The target is a plasmid stabilization system protein.

Target sequence: MFDINYSRQAAKFLRSLDNTDLSRMLKKIEKLKHHPILHDSKTVIGYNEKLYRVRVGNYRILYEVNYKDNLIGIIKIHKRSRVY

Starting minibinder sequence: MMTLVEEIEEAVETFKELRKRLPSEYHSEIDELIRLSEEVIYHVKEKGEGSEEDQQEFLDRAMYKIRRFEAALQ

Predicted starting complex, target first:
């Protein structure tokens, strides 16, 4: 099981969520602790297998997996961008 | 005003400076991040690859790692 480190942005963002969104977010993060690469995880840029993104509803989690330290770094959590 | 790839280049210089200050146990990780950053820079500048979103997410990772290295110096 992996340990979790939250960036300052990710921690702040989690504190801003209502209970429903927070619960869904924390359940997804709990899954990452057991299986850091989920079926819906996507690699970022495609040449770095340690940097991933995954969706939770209308939100996206950017995270890295450090196998040496058994650590998942939650880098950024945000809503999806909108295009006009 | 800096472009995203210029910010990634600046992050490389920051990794190099941190490497000088950090114990040798961090050097392999920092060296890997420098190599990956230079690879991203090459793909963006020479190949025209990498969306702005991809560049921003890599920069977010680089800044996250810099903050963790800086914390290790305390």
């Amino acid at each position: 099981m992996f340990d979790i480190n939250y960036s300052r942005q990710a921690a702040k963002f989690l504190r801003s969520l209502d209970n429903t969104d927070l619960s869904r977010m924390l359940k997804k993060i709990e899954k990452l602790k057991h299986h850091p690469i989920l079926h819906d995880s996507k690699t970022v840029i495609g040449y770095n297998e340690k940097l991933y993104r995954v969706r939770v509803g209308n939100y996206r989690i950017l995270y890295e997996v450090n196998y040496k330290d058994n650590l998942i770094g939650i880098i950024k959590i945000h809503k999806r961008s909108r295009v006009y | 005003m800096m472009t995203l790839v210029e910010e990634i280049e600046e992050a490389v210089e920051t990794f190099k400076e941190l490497r000088k200050r950090l114990p040798s146990e961090y050097h392999s990780e920092i060296d890997e991040l420098i190599r990956l950053s230079e690879e991203v820079i090459y793909h963006v500048k020479e190949k025209g690859e990498g969306s702005e979103e991809d560049q921003q997410e890599f920069l977010d990772r680089a800044m996250y790692k810099i903050r963790r290295f800086e914390a290790a110096l305390q």

All structures here, and the effect of every sequence change, are computed predictions rather than measurements.

## Variant 1: D54Y/R68W

D54Y/R68W is predicted to weaken binding, so the starting design remains the reference, the best design so far and the basis for the next variant. Binder D54 originally lies against target I45 and forms a salt bridge with target R53, while binder R68 hydrogen-bonds to target N5. With aromatics at both positions, the binder cannot be placed reliably. Lost polar partners and added bulk are both plausible causes.

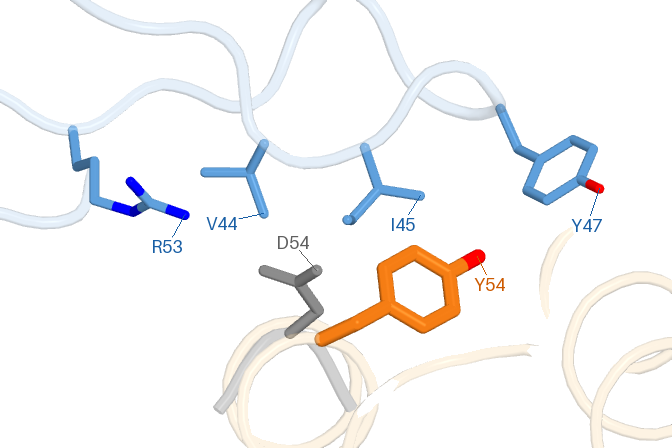
D54Y near target V44, I45, Y47 and R53, with the old side chain gray, the new one orange and target residues blue. Each close-up shows one of several predicted models, with close polar atoms joined by dashes; the description keeps to bonds found in a majority of the models.

## Variant 2: E39R/K65R

The calculation favors E39R/K65R, which becomes the reference. Binder E39 only grazes target Y47, whereas R39 rests against it, as arginine often does with aromatic rings. Binder R65 keeps the lysine's salt bridge to target E64, and binder R61 moves its hydrogen bond from target N48 to the backbone of target E49. Better coverage of Y47 may explain the gain, but neither replacement is tested alone.

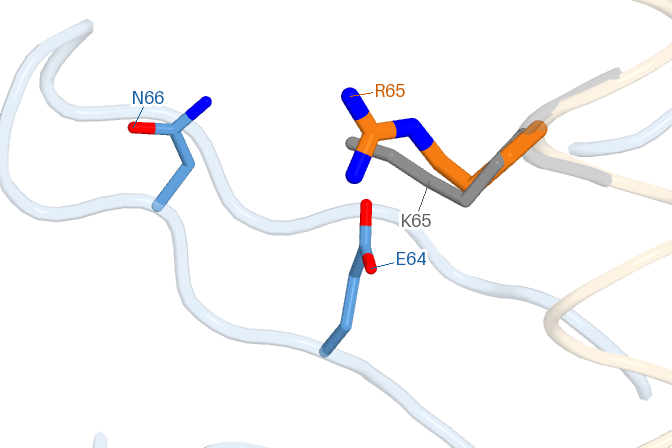
K65R beside target E64 and N66.

## Variant 3: E57D/R61Y

E57D/R61Y leaves predicted affinity about the same and is not kept. Binder D57 retains the glutamate's salt bridges to target R53 and R60 and adds target K76. Binder Y61 still touches target L51 and I75, but gives up the arginine's salt bridge to target E64 and its hydrogen bond to the target backbone. A gain at one position could be offsetting a loss at the other.

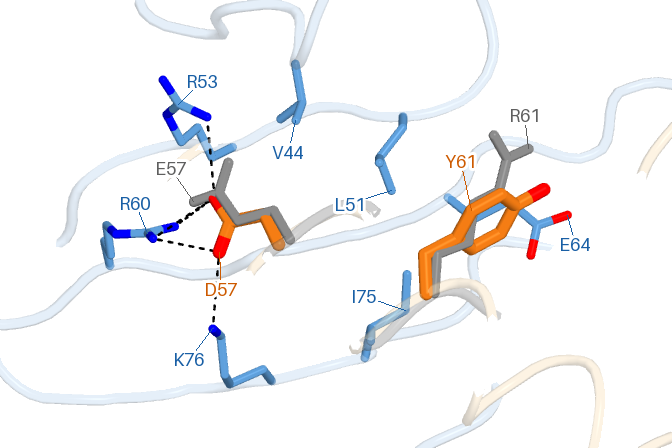
E57D and R61Y among target L51, R53, R60, E64, I75 and K76.

## Variant 4: F58H/D60G

With F58H/D60G the modelled interaction gets much weaker, and the reference stands. Binder D60 normally pairs with target K76, while binder F58 just brushes target L51. The variant has no dependable bound structure to inspect. Glycine removes the charge and tends to destabilize helices, and histidine is a poor substitute for a hydrophobic ring, so either could contribute.

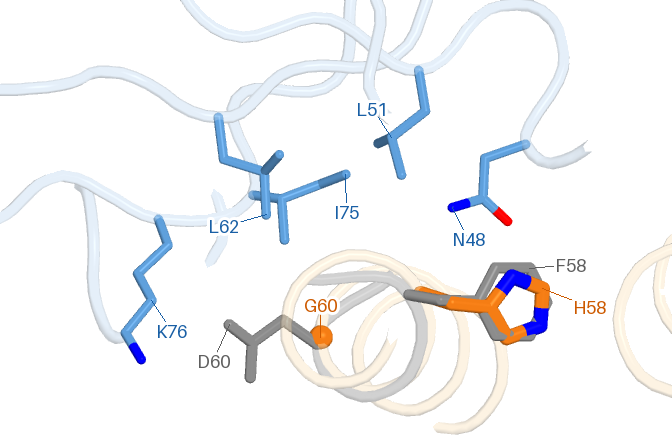
F58H and D60G overlaid on the reference pose, near target L51, L62, I75 and K76.

## Variant 5: G50H

G50H is predicted to strengthen binding greatly and is carried forward. Glycine in this binder loop hardly reaches target Y47. Histidine sits against both target I45 and Y47 and hydrogen-bonds to the tyrosine. Elsewhere, binder L36 gains contact with target Y47 and N48, and binder E32 pairs with target K50, although binder D54 leaves I45.

Since this is a single replacement, the credit is clear. The likely reason is that a ring with polar nitrogens can both cover this largely hydrophobic target loop and offer it a hydrogen-bond partner.

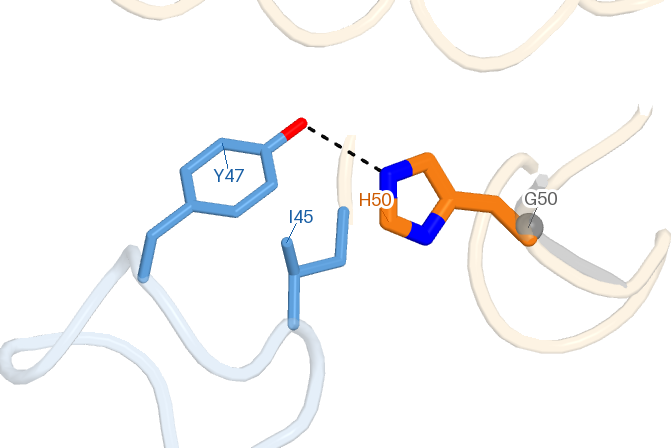
G50H beside target I45 and Y47.

## Variant 6: R39V/E53Q

R39V/E53Q ranks about level with the reference, which is retained. Valine at binder position 39 still contacts target Y47. Binder Q53 loses the glutamate's salt bridge to target R60 and only skims that residue and target R53. This suggests that neither the charge at 39 nor that bridge is essential, perhaps because binder E57 also pairs with R60.

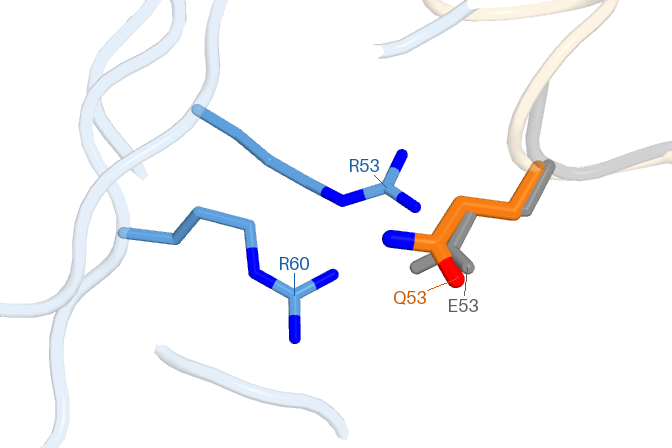
E53Q near target R53 and R60.

## Variant 7: Y64F

Y64F makes no appreciable difference to predicted binding and is not adopted. Phenylalanine keeps the binder tyrosine's contacts with target S7, E64, G73 and I75, but cannot hydrogen-bond to target N5. The ring appears to matter more than the hydroxyl, which makes sense over a strand where a glycine leaves room for a flat side chain.

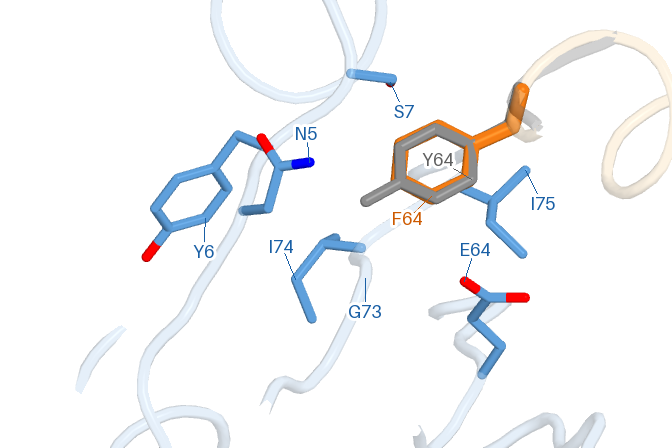
Y64F with target N5, S7, E64, G73 and I75.

## Variant 8: R39Y

Predicted affinity is lower with R39Y, so arginine stays. The new tyrosine touches target Y47 as the arginine does, but binder H43 loses its own contact with that residue. A rigid ring one helical turn away may crowd H43 out, a cost not seen with flexible arginine or small valine.

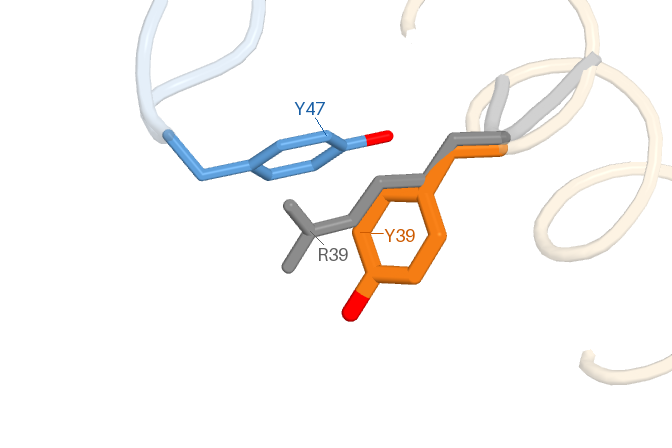
R39Y next to target Y47.

## Variant 9: E57Y/R67W

E57Y/R67W is strongly disfavored by the calculation and is dropped. In the reference, binder E57 bridges target R53 and R60 and touches target L62, while binder R67 sits against the like-charged target R8. No trustworthy placement emerges for the variant. Any relief of repulsion near R8 is presumably outweighed by losing the acid at 57 or by having to fit two large rings.

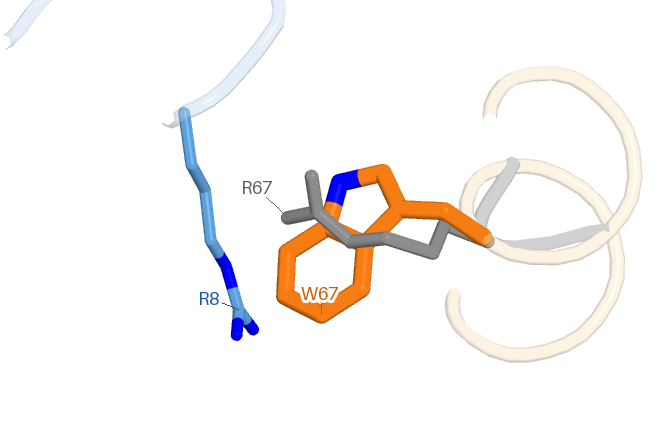
R67W overlaid on the reference pose, beside target R8.

## Variant 10: H50Y/Y64T

H50Y/Y64T ranks far lower, leaving the reference unchanged. It alters both the binder histidine that engages target I45 and Y47 and the binder ring that covers target G73 and I75. The resulting complex is too uncertain for its contacts to be read. Threonine probably covers too little surface, and tyrosine may not reproduce histidine's geometry, but the two effects cannot be separated.

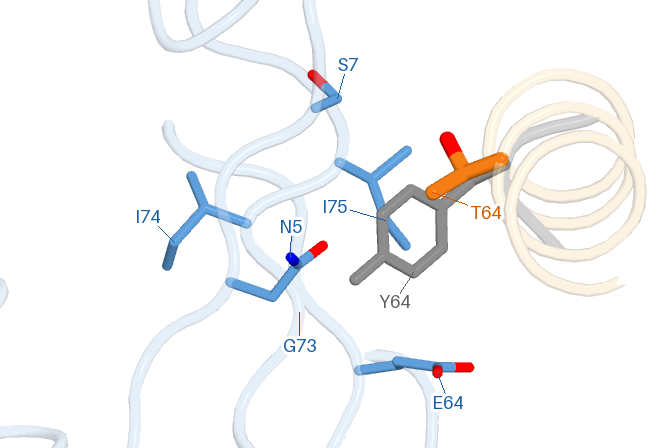
Y64T overlaid on the reference pose, near target N5, S7, E64, G73 and I75.

## Variant 11: R61K/R65V

R61K/R65V is predicted to weaken binding sharply and is set aside. Binder K61 keeps the salt bridge to target E64 and the contact with target I75, but loses the arginine's hold on target L51 and N48. Binder V65 finds no lasting partner, whereas R65 pairs with E64. The binder also shifts, breaking polar links to target N66 and K50. Keeping a positive charge at 61 seems insufficient when both arginines go.

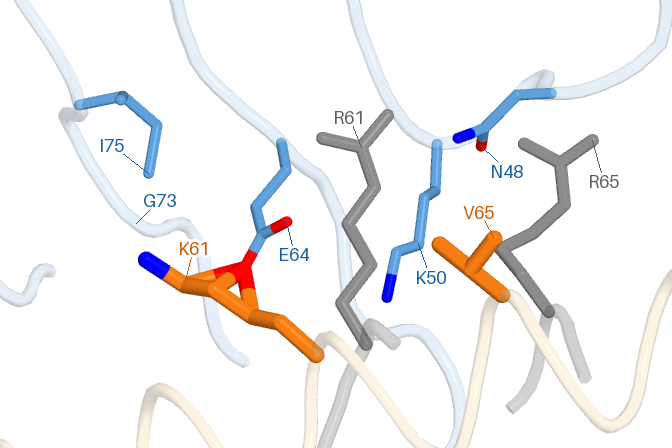
R61K and R65V near target N48, K50, E64 and I75, with the old binder laid onto the new pose.

## Variant 12: E57D/A62L

The modelled interaction gets stronger with E57D/A62L, and this becomes the reference. As in variant 3, binder D57 adds a salt bridge to target K76 while keeping target R53, R60 and L62, and binder D60 settles against K76. The shorter acid seems to suit this basic cluster.

Neither alanine nor leucine at binder position 62 touches the target consistently, so the contacts do not explain any contribution it makes. Leucine might improve the binder's own core, and the credit belongs to the pair.

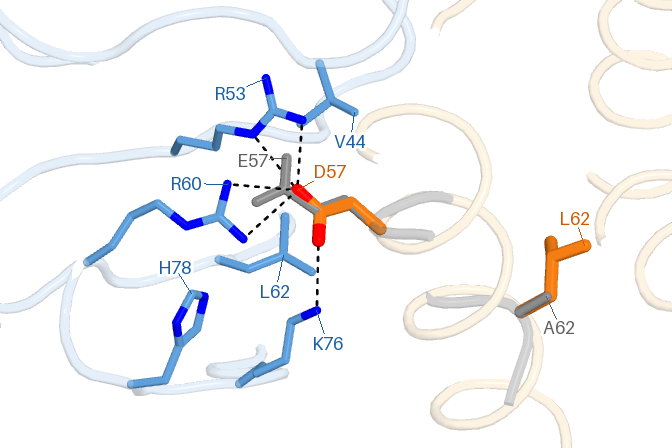
E57D and A62L with target R53, R60, L62 and K76.

## Variant 13: R39M/R61D

Predicted affinity falls steeply with R39M/R61D, which is not kept. Binder R39 normally leans on target Y47. Binder R61 lies along target L51 and I75, pairs with target E64 and hydrogen-bonds to the backbone of target E49. The variant's binding mode is unresolved. Aspartate is the likelier culprit, since it would put a negative charge near E64, though methionine is not tested separately.

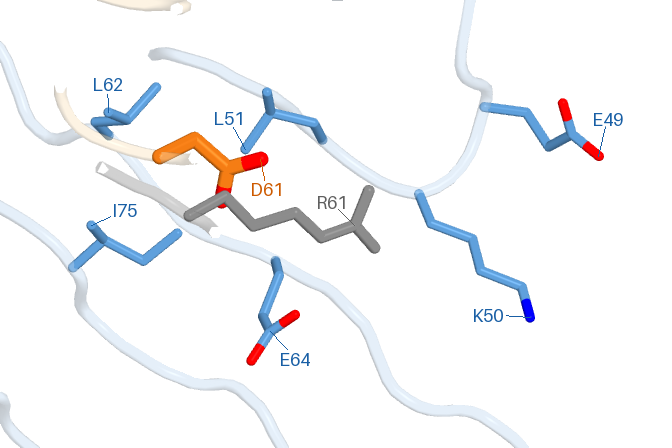
R61D among target E49, L51, E64 and I75.

## Variant 14: H50G/R61Y

The calculation heavily disfavors H50G/R61Y, and the reference holds. Glycine at binder position 50 loses target Y47 and keeps only a glancing contact with target I45. Binder Y61 still covers target L51 and I75, but offers target E64 a hydrogen bond in place of a salt bridge. Given variant 5, removing the histidine could account for much of the drop, with the tyrosine possibly adding to it.

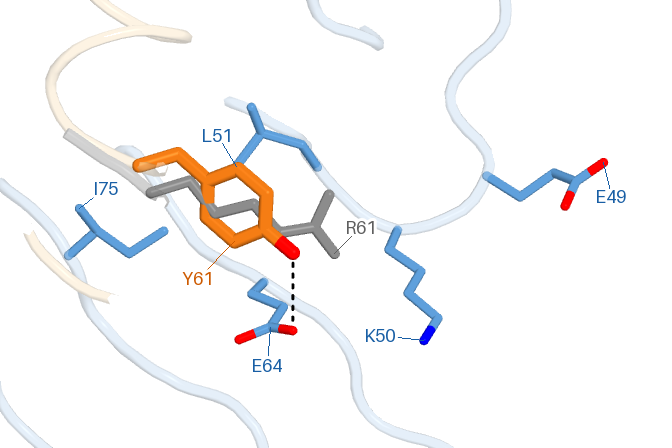
R61Y among target E49, L51, E64 and I75.

## Variant 15: R61V

R61V alone makes the modelled interaction much weaker and is discarded. Valine makes hydrophobic contact with target L51, L62 and I75, yet the salt bridge to target E64 and the hydrogen bond to the target E49 backbone both disappear. A small nonpolar group is apparently not enough here. Arginine supplies both a long aliphatic stem and a charged tip that reaches polar partners.

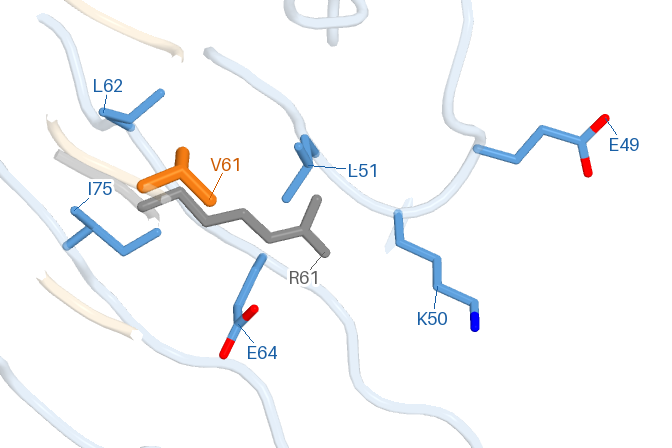
R61V among target E49, L51, L62, E64 and I75.

## Variant 16: E29R/E53K

E29R/E53K ranks far below the reference and goes no further. Binder E29 hydrogen-bonds to target N66 despite the nearby acid, target D69, while R29 engages neither. Binder K53 replaces a salt bridge to target R60 with a positive charge close to target R53 and R60. Binder D57 also loses target K76. Since glutamine at 53 is tolerated in variant 6, repulsion is a better explanation than the missing bridge to R60, although position 29 may share the blame.

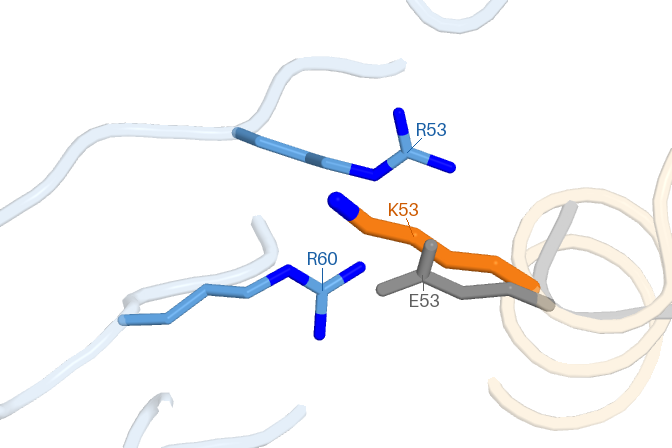
E53K near target R53 and R60.

## Variant 17: V40E/Q56G

V40E/Q56G is expected to weaken binding substantially, so neither replacement is retained. Binder V40 rests on target Y47. Glutamate instead hydrogen-bonds to it and touches target I45, while binder H50 loses its own hydrogen bond to Y47. Binder G56 gives up a faint contact with target K76, and binder D57 and D60 lose interactions with that lysine too. Competition for the tyrosine and a helix loosened by glycine are both reasonable explanations.

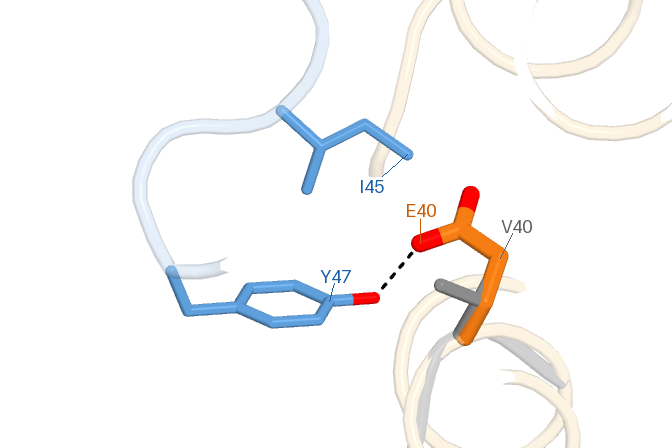
V40E beside target I45 and Y47.

## Variant 18: Y64F

On the current reference, Y64F again leaves predicted affinity essentially unchanged, and tyrosine stays. The ring holds its place against target S7, E64, G73 and I75 without the hydrogen bond to target N5. Seeing this in a second background supports the inference that the hydroxyl is dispensable.

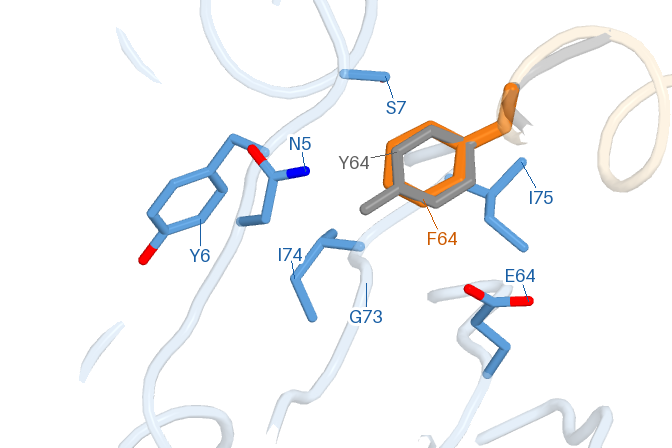
Y64F with target N5, S7, E64, G73 and I75.

## Variant 19: E25Y/Y64I

Predicted affinity is far lower for E25Y/Y64I, which is not carried forward. Binder Y25 loses the backbone-mediated hydrogen bond between E25 and target K68. Of the tyrosine's partners, binder I64 keeps only target I75. Together with the phenylalanine and threonine variants, this suggests that position 64 needs a broad ring rather than just hydrophobicity, though E25Y may also contribute.

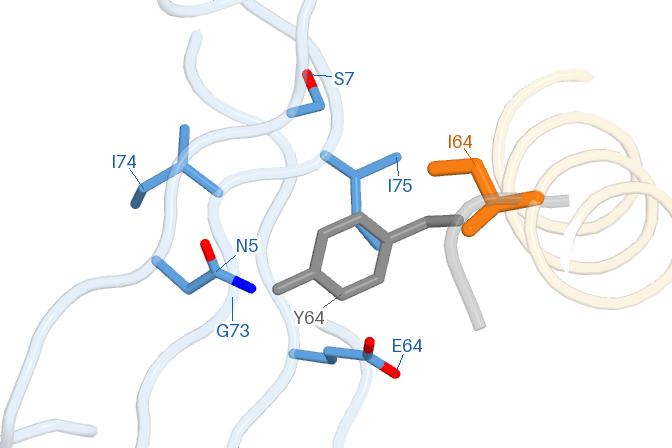
Y64I with target N5, S7, E64, G73 and I75.

## The top-ranked design

The best design is variant 12, which carries E39R/G50H/E57D/A62L/K65R relative to the start. It ranks far higher than the starting design, and its interface is predicted with confidence.

Final sequence: MMTLVEEIEEAVETFKELRKRLPSEYHSEIDELIRLSERVIYHVKEKGEHSEEDQQDFLDRLMYRIRRFEAALQ

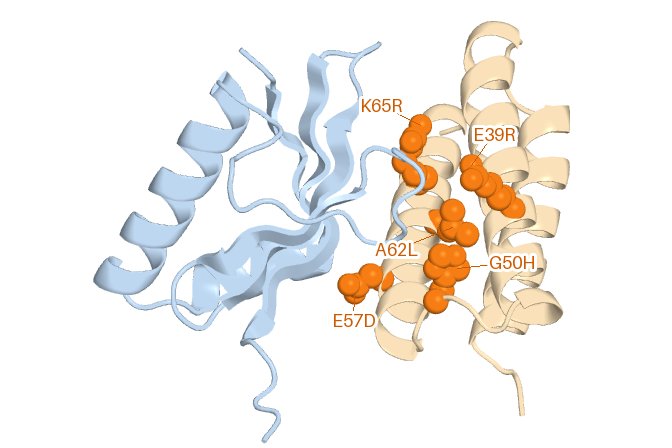
The final complex, with the target pale blue, the binder pale orange and side chains that differ from the start as orange spheres.

## What the predictions favor

Around the target loop bearing I45 and Y47, the predictions favor histidine at binder position 50, the clearest single gain. Binder L36, R39, V40 and H43 surround the same tyrosine from the second helix, and binder F58 contacts I45. Position 39 appears to accept valine as well as arginine, but tyrosine is disfavored.

Along the target strands, the calculation prefers matched charges and a flat ring on the binder's third helix. Acids at binder positions 53, 54, 57 and 60 face target R53, R60 and K76, with aspartate at 57 reaching across that cluster and position 53 apparently free to be neutral. Binder R61 and R65 pair with target E64, and R61 also covers target L51 and I75. Binder position 64 takes either tyrosine or phenylalanine over target G73 and I75.

The predictions argue directly against valine at binder position 61 and glycine at 50. Less firmly, because the evidence comes from paired replacements, they also argue against an acid at 40 or 61, a positive charge at 53, aromatics in place of the acids at 54 and 57, a beta-branched residue at 64, and glycine within the third helix.